# Mutating an antibody Fv against a Bacillota nucleotidyltransferase domain protein

The target is a polymerase beta nucleotidyltransferase domain-containing protein from Bacillota.

Target sequence: MLNIEKIQKEVAPIAQKYGIPRVYLFGSYARGEEKTDSDIDLKVDIQGTKIGLFELSGLRLDLKNRLGVSVDVVTEGGLYENVKNEISKDQVLIYEHKK

Starting Fv, with heavy (HC) and light (LC) chains each numbered sequentially: VH: QVQLVESGGGVVKPGGSLRVSCVVSGFTFTLYRMHWVRQAPGKGLEWVSSINADGGYTNYAESVKGRFTISRDNAKNSLYLQMNSLRAEDTAVYYCARKTHLNFSGPSIEPWGQGTLVTVSS VL: QAVVTQPPSVSGAPGQRVIISCTGSGSNIGAKDYVHWYQQLPGTAPKLLIYGNNQRPSGVPDRFSGSKSGTSASLAITGLQAEDEADYYCQSRNDKDQLVFGGGTKLTVL

Predicted complex (target, then binder):
């Protein structure tokens, strides 16, 4: 049964595996408005890293396998400002790498 | 065990200020949007304010906008409501409440604290 | 400006069924919005009773049920018991991302 705590628990080891420093949950799962066919929406902060499509695709696919739900991954830098503003209302930091 | 404990209620004169606090335990505070809801004696529930998980987005009922400020300290597992320019109609029990963790729940709230009474009286 | 309407009171005898309605003006309960229900026993904090229109949290008996059609929602209580005497509130979210409570319904068990 998916909730924000389950998503956080499953994201952490996978984000660590791919070296992703910060992951935010947003969208319907963050608001509790998901339907059975809803995607999990993740925003990742990869500024100052060498993370590319391989790592982002790996995160998306590994999470789909673990959670059984399609996962959509976007980067902070790939968003228009108005989209960032709407996401910021509901976003939840679910993973942050510590030194 | 999940707990929300409000404090800081008391008697204050009209035009005065008061800060109420809520200390939480038993869950990962940084994952949850939080709310203040109040109930005047003998009356119904009225939403007052909300704050998102990182504190960057706040929202207020029109009746309190400009007078009340919601904030949180995630390191201290604490939620705050600073109430300024208090009026008699602000007299109420103030409840701290968490956005629920449940699936398909929308913006429902659970659990609630037991509340702290704020009385605005001359 | 919350305009979500509940009857101020309802009553029923033990074992009977009661229904508490919750009706919003258009922007306060839209067709896609979830409605939630809270039970408040005398002298206590509210407790989540029904969430997401029709879901019961753990520990809530199945004689409590919720439904929603368009902009109206209903809480049904079957097999009415004395301990069900309480105030009941519905709650939604408006288009300004503000939580909106109904005015509350006092249930009296006769």
């Amino acid at each position: 049964m998916l909730n924000i705590e389950k998503i956080q628990k499953e994201v952490a080891p996978i984000a660590q595996k791919y070296g992703i420093p910060r992951v935010y949950l947003f969208g319907s799962y963050a608001r509790g408005e998901e339907k059975t066919d809803s995607d999990i929406d993740l925003k990742v902060d990869i500024q100052g890293t060498k993370i590319g499509l391989f790592e982002l695709s790996g995160l998306r696919l590994d999470l789909k396998n673990r959670l059984g739900v399609s996962v959509d991954v976007v980067t902070e830098g790939g968003l228009y400002e108005n989209v960032k503003n709407e996401i910021s209302k509901d976003q939840v930091l679910i993973y942050e790498h510590k030194k | 065990q999940v707990q929300l404990v409000e404090s800081g209620g008391g008697v204050v004169k009209p035009g005065g200020s008061l800060r109420v606090s809520c200390v939480v335990s038993g869950f990962t505070f940084t994952l949850y949007r939080m709310h203040w809801v109040r109930q005047a004696p003998g009356k119904g529930l009225e939403w007052v304010s909300s704050i998102n998980a990182d504190g960057g987005y706040t929202n207020y009922a029109e009746s309190v906008k400009g007078r009340f400020t919601i904030s949180r300290d995630n390191a201290k597992n604490s939620l705050y409501l600073q109430m300024n320019s208090l009026r008699a109609e602000d007299t109420a029990v103030y409840y701290c409440a968490r956005k629920t963790h449940l699936n398909f729940s929308g913006p429902s709230i659970e659990p609630w604290g037991q509340g702290t009474l704020v009385t605005v009286s001359s | 400006q919350a305009v979500v309407t509940q009857p101020p009171s309802v009553s029923g005898a033990p074992g009977q069924r009661v229904i508490i309605s919750c009706t919003g003006s258009g922007s306060n309960i839209g067709a896609k919005d979830y409605v939630h229900w809270y039970q408040q026993l005398p002298g206590t904090a509210p407790k989540l009773l029904i969430y997401g229109n029709n879901q019961r949290p753990s520990g809530v008996p199945d004689r409590f049920s919720g439904s929603k059609s368009g902009t109206s929602a209903s809480l049904a209580i079957t097999g009415l018991q004395a301990e069900d005497e309480a105030d009941y509130y519905c709650q939604s979210r408006n288009d300004k991302d503000q939580l909106v409570f109904g005015g509350g319904t006092k249930l009296t068990v006769l």

All structures and effects on binding here are computed predictions, not measurements.

## Round 1: HC A53V and LC Y34H

Q: After these mutations, does binding go down?

A: Yes, predicted binding falls sharply, and the starting Fv remains the working design. HC A53 in CDR-H2 rests against target V92, while LC Y34 in CDR-L1 grazes target G32, E33 and E34. The variant cannot be placed reliably, and neither mutation can be blamed alone.

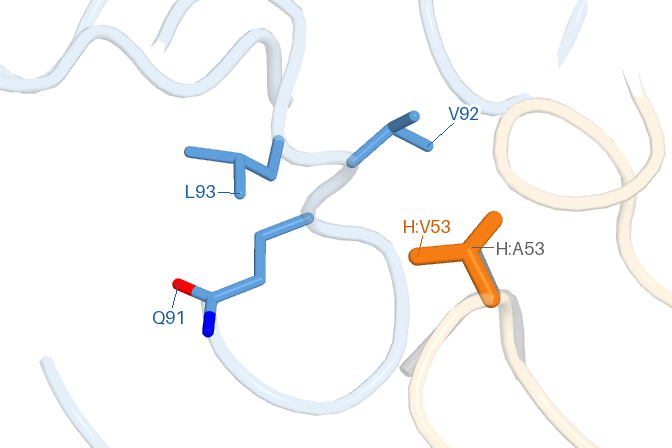
HC A53V near target Q91, V92 and L93, with the old side chain gray, the new orange and the target blue. These views use one predicted model apiece and draw its polar contacts as dashes; the text follows the consensus of the predictions, so the two can differ.

## Round 2: HC N103S/F104Y

Q: Can I make these mutations without losing binding?

A: Yes, binding is expected to improve, and both CDR-H3 mutations are kept. HC S103 retains the hydrogen bond to the target L2 backbone but gives up asparagine's packing against target M1 and L2. HC Y104, like phenylalanine, lies against target E34 and K35 and bonds to E34 through its backbone. No new contact explains the gain.

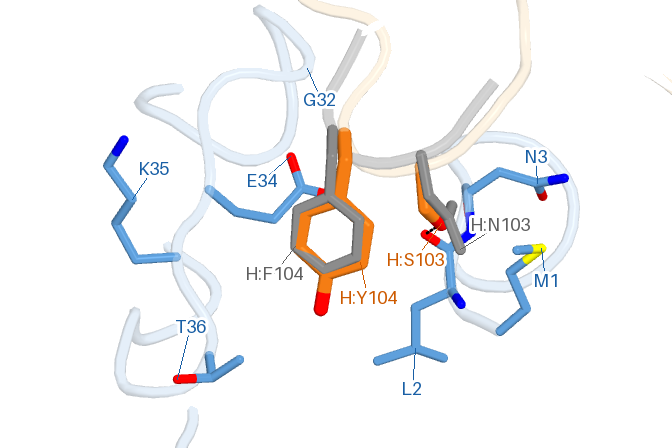
HC N103S/F104Y near target M1, L2, E34 and K35.

## Round 3: HC L102M/Y104G and LC R93T

Q: Any binding benefit from these mutations?

A: Yes, a predicted benefit, and all three join the working design. HC M102 brushes target N3, where leucine had no stable contact. HC G104 loses the ring's packing but keeps its backbone bond to target E34, and HC S103 gains a hydrogen bond to that glutamate.

In CDR-L3, LC R93T removes a salt bridge to target E33, but also a positive charge beside target R31. LC Y34 loses its packing against target E33. Less repulsion and a more flexible loop may outweigh these losses.

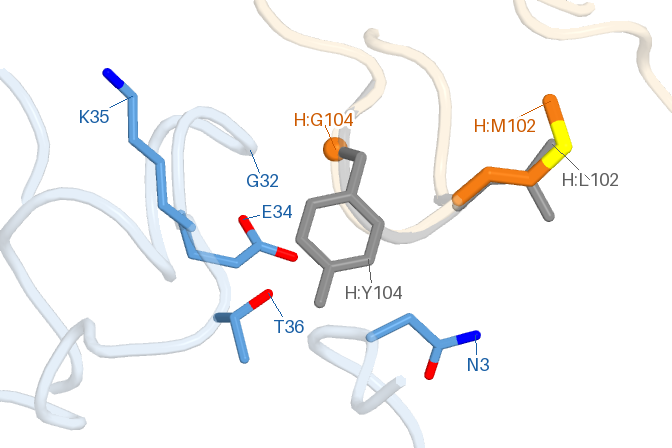
HC L102M/Y104G near target N3, E34 and K35.

## Round 4: LC I29M

Q: After this mutation, does binding go down?

A: No, predicted binding stays about level, and the mutation is not kept. Neither side chain at this CDR-L1 position holds a contact with the target.

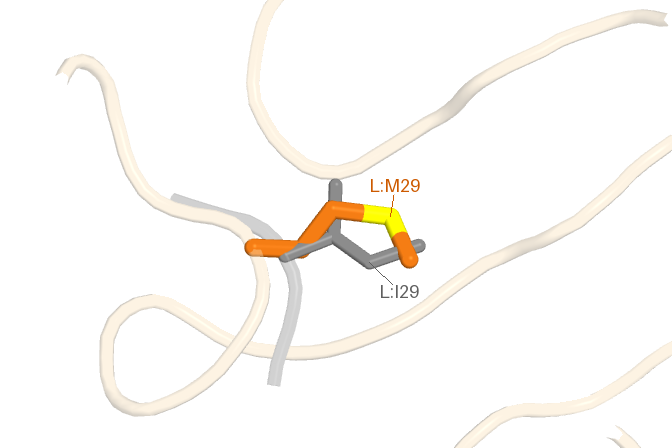
LC I29M, with no target residue close enough to draw.

## Round 5: HC L31F/G104N

Q: Can I make these mutations without losing binding?

A: No, binding is predicted to drop, so the working design stands. HC L31 in CDR-H1 sits against target E5, Q8 and V92, and phenylalanine also reaches target I4 and I94. However, HC Y32 loses packing against target I4 and E5, as does HC A53 against target V92, so the ring may crowd its neighbours. HC N104 keeps the backbone bond to target E34, and its share of the loss is unknown.

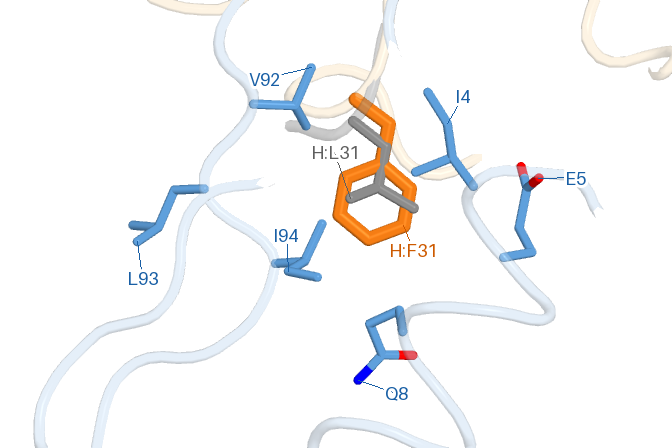
HC L31F near target I4, E5, Q8, V92 and I94.

## Round 6: HC E110G

Q: Any binding benefit from this mutation?

A: None. It is a predicted liability and is dropped. Neither residue engages the target, but HC G104 switches its backbone bond from target E34 to G32, HC K99 gains one to the target R31 backbone, and HC Y32 loses packing against target E5. Glycine may act indirectly by loosening CDR-H3.

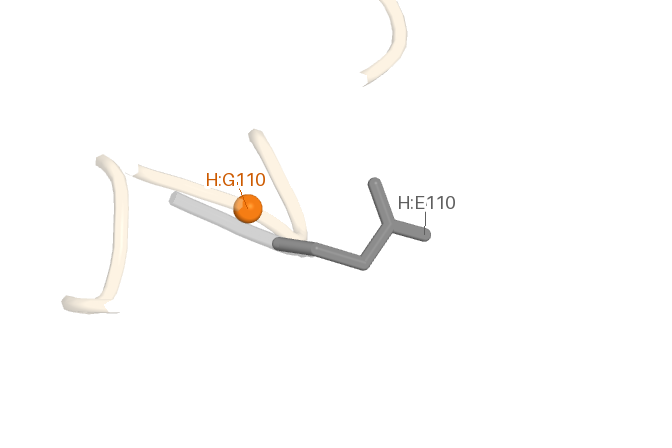
HC E110G, with no target residue close enough to draw.

## Round 7: HC A53P/Y57S

Q: After these mutations, does binding go down?

A: Yes, predicted binding drops steeply, and neither is kept. HC A53 and Y57 lean on target V92 and K89 respectively, whereas the variant has no dependable binding position. Proline may distort CDR-H2, and serine lacks a ring to lay along the lysine.

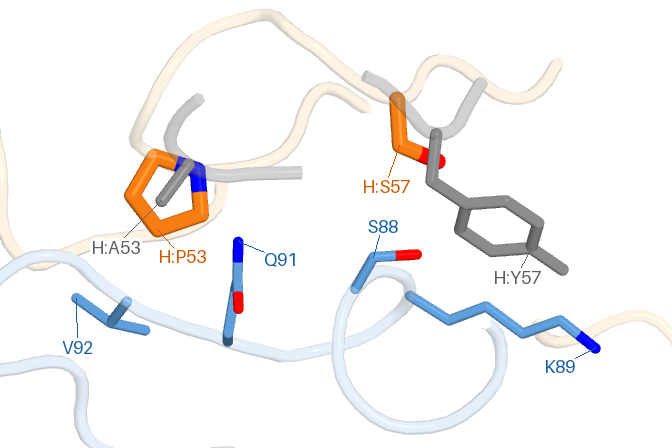
HC A53P/Y57S near target S88, K89, Q91 and V92.

## Round 8: HC K99N

Q: Can I make this mutation without losing binding?

A: No, a large loss is predicted, so lysine stays. HC K99 in CDR-H3 lies against target R31, while asparagine makes no lasting contact, probably because it is too short. HC Y32 also loses its packing against target I4.

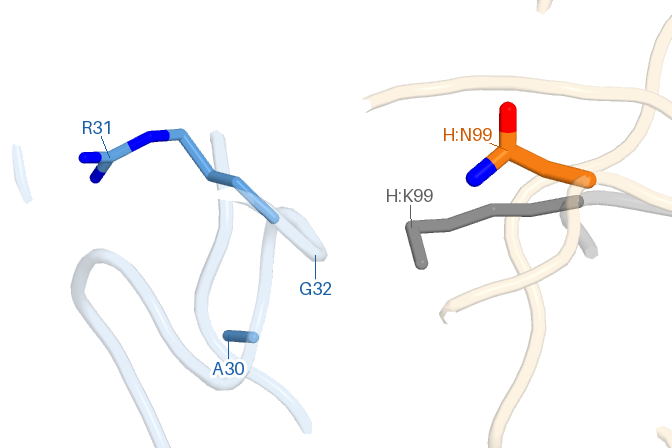
HC K99N near target A30, R31 and G32.

## Round 9: HC Y32V/R33I

Q: Any binding benefit from these mutations?

A: None. The pair is a severe predicted liability and is discarded. In CDR-H1, HC Y32 covers target I4 and E5 and hydrogen-bonds to E5, while HC R33 bonds to the target K89 backbone. Valine and isoleucine side chains cannot form such bonds, which may explain why the variant finds no reliable placement.

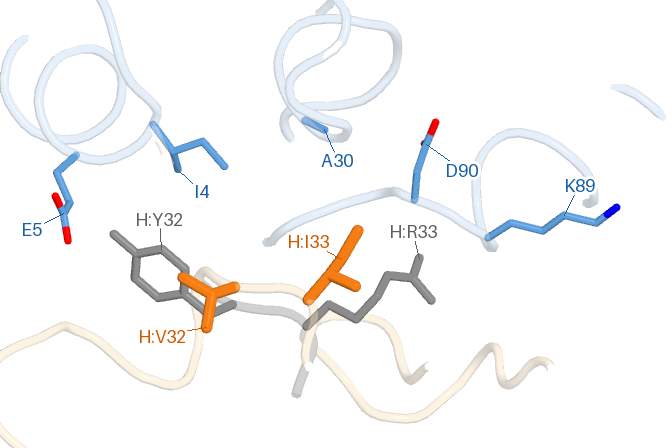
HC Y32V/R33I near target I4, E5, K89 and D90.

## Round 10: HC Y32F/R33K

Q: After these mutations, does binding go down?

A: Yes, modelled binding falls sharply, and the working design is unchanged. HC F32 still meets target I4 but, lacking a hydroxyl, no longer bonds to target E5. HC K33 only grazes target K89, and HC N52 also loses its bond to that residue's backbone. Keeping a ring and a positive charge is apparently not enough.

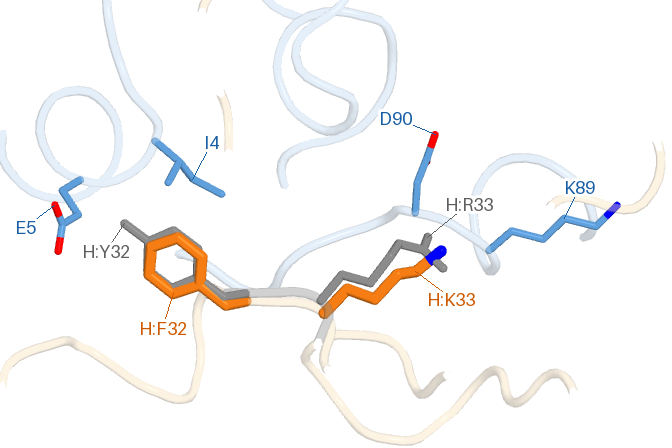
HC Y32F/R33K near target I4, E5, K89 and D90.

## Round 11: HC T30R

Q: Can I make this mutation without losing binding?

A: No, binding is expected to drop, so threonine stays. HC T30 in CDR-H1 skims target V92. Arginine hydrogen-bonds to the target L93 backbone, and HC K99 gains a bond to the target R31 backbone. These added contacts do not explain the decline.

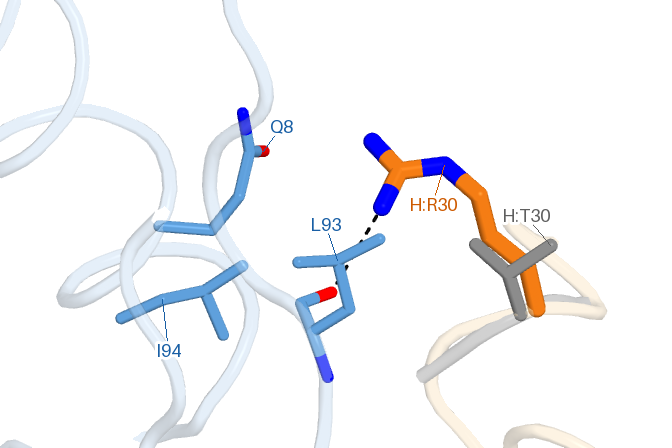
HC T30R near target Q8, L93 and I94.

## Round 12: HC F27L/L31I

Q: Any binding benefit from these mutations?

A: None. Predicted binding is far worse, and both are dropped. HC L27 loses phenylalanine's light touch on target E5. HC I31 trades target Q8 for I4, while HC Y32 loses its own packing against I4. CDR-H1 may fit less well, through either mutation or both.

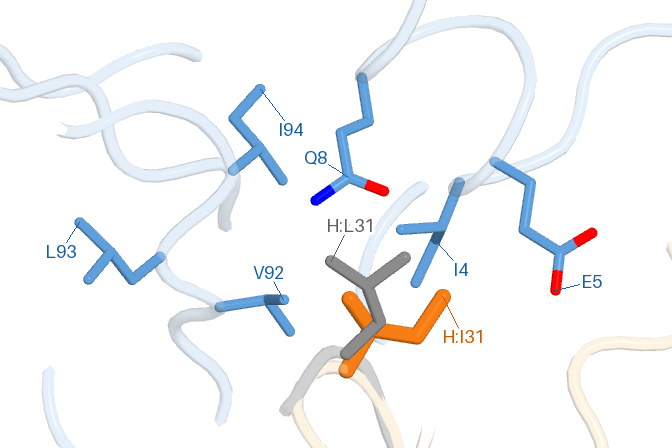
HC L31I near target I4, E5, Q8 and V92.

## Round 13: HC P107F

Q: After this mutation, does binding go down?

A: No, predicted binding goes up instead, and the mutation is kept. The CDR-H3 proline only brushes target R31 and E33, whereas phenylalanine settles against R31, plausibly because a flat ring suits arginine. HC R33 gains a salt bridge to target D90, HC K99 bonds to the target R31 backbone, and HC H101 meets target I4. HC G104 loses its bond to target E34.

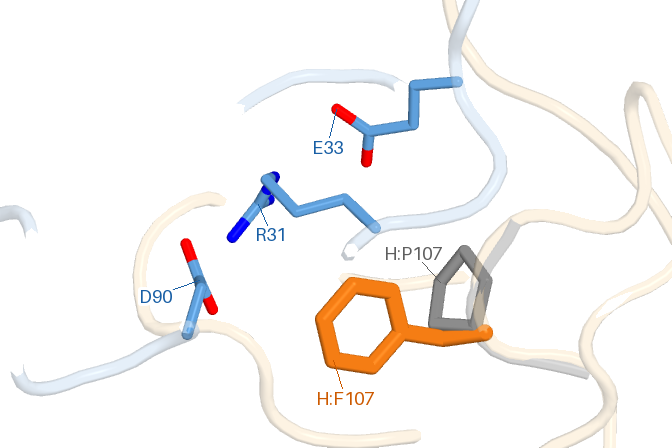
HC P107F near target R31, E33 and D90.

## Round 14: HC I109E

Q: Can I make this mutation without losing binding?

A: Yes, binding is predicted to improve, and the mutation joins the working design. Neither residue has a stable target contact, so the gain may come from reshaping CDR-H3. The backbone bonding to target G32 passes from HC S105 and G106 to HC M102, and HC H101 now rests against G32. HC T28 gains a hydrogen bond to target E5, while HC K99 loses its packing against target R31.

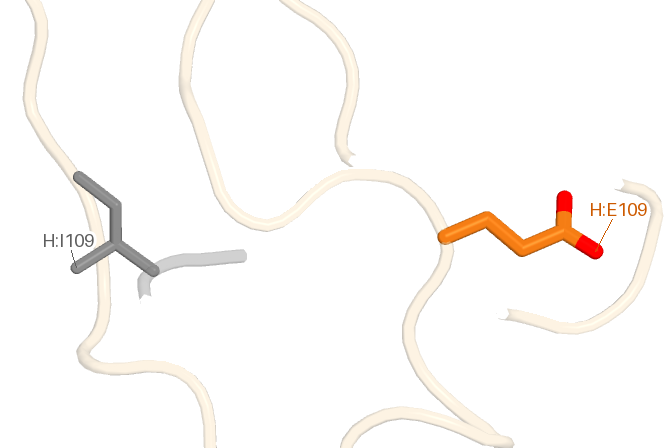
HC I109E, with no target residue close enough to draw.

## Round 15: HC A53G/S103G

Q: Any binding benefit from these mutations?

A: None. The predicted loss is large, and neither is kept. HC G53 no longer reaches target V92. HC G103 only skims the target, losing serine's hydrogen bonds to target L2 and E34. HC T28, N52 and K99 each lose a hydrogen bond too, suggesting a wider disturbance.

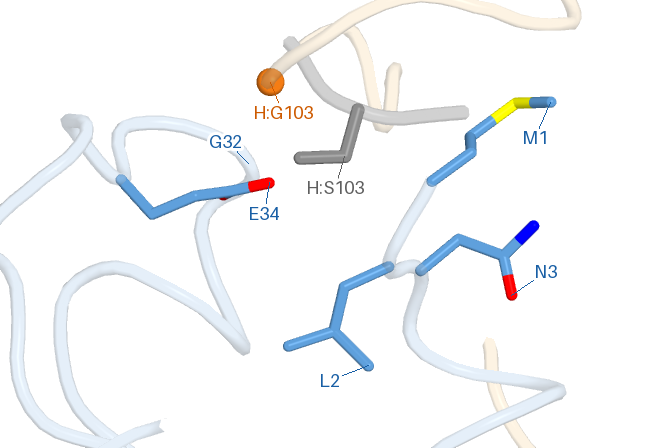
HC S103G near target L2, N3, G32 and E34.

## What this target wants from a binder

The best design comes from round 14 and carries HC L102M/N103S/F104G/P107F/I109E and LC R93T. It is predicted to bind far better than the starting Fv, with a confidently modelled interface.

Final sequence: VH: QVQLVESGGGVVKPGGSLRVSCVVSGFTFTLYRMHWVRQAPGKGLEWVSSINADGGYTNYAESVKGRFTISRDNAKNSLYLQMNSLRAEDTAVYYCARKTHMSGSGFSEEPWGQGTLVTVSS VL: QAVVTQPPSVSGAPGQRVIISCTGSGSNIGAKDYVHWYQQLPGTAPKLLIYGNNQRPSGVPDRFSGSKSGTSASLAITGLQAEDEADYYCQSTNDKDQLVFGGGTKLTVL

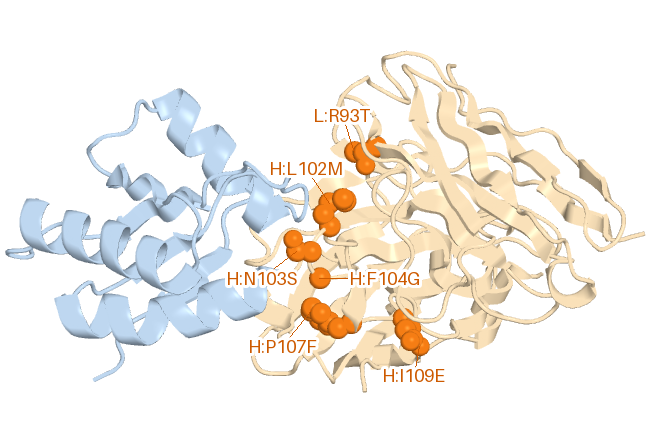
The final complex, with the target pale blue, the binder pale orange and mutated side chains as orange spheres.

The predictions favor an interface carried mainly by the heavy chain. Around target I4, E5 and V92, they favor leucine at HC 31, tyrosine's ring and hydroxyl at HC 32, and a small alanine at HC 53. At target K89, they favor hydrogen bonds to the backbone from HC R33 and N52, with an aromatic HC Y57 alongside.

Along the target loop from R31 to E34, they favor a long, positive HC K99, which ends up salt-bridged to target E33, backbone pairing by HC M102, a small polar HC S103 and an aromatic HC F107. HC H101 and LC Y34 add packing there, and glutamates at HC 109 and 110 appear to help indirectly.

The predictions argue against shortening HC K99, placing arginine at HC 30, reshaping HC L31 or A53, and removing the hydrogen-bonding groups of HC Y32, R33 or S103. Only the first two warnings rest on single mutations.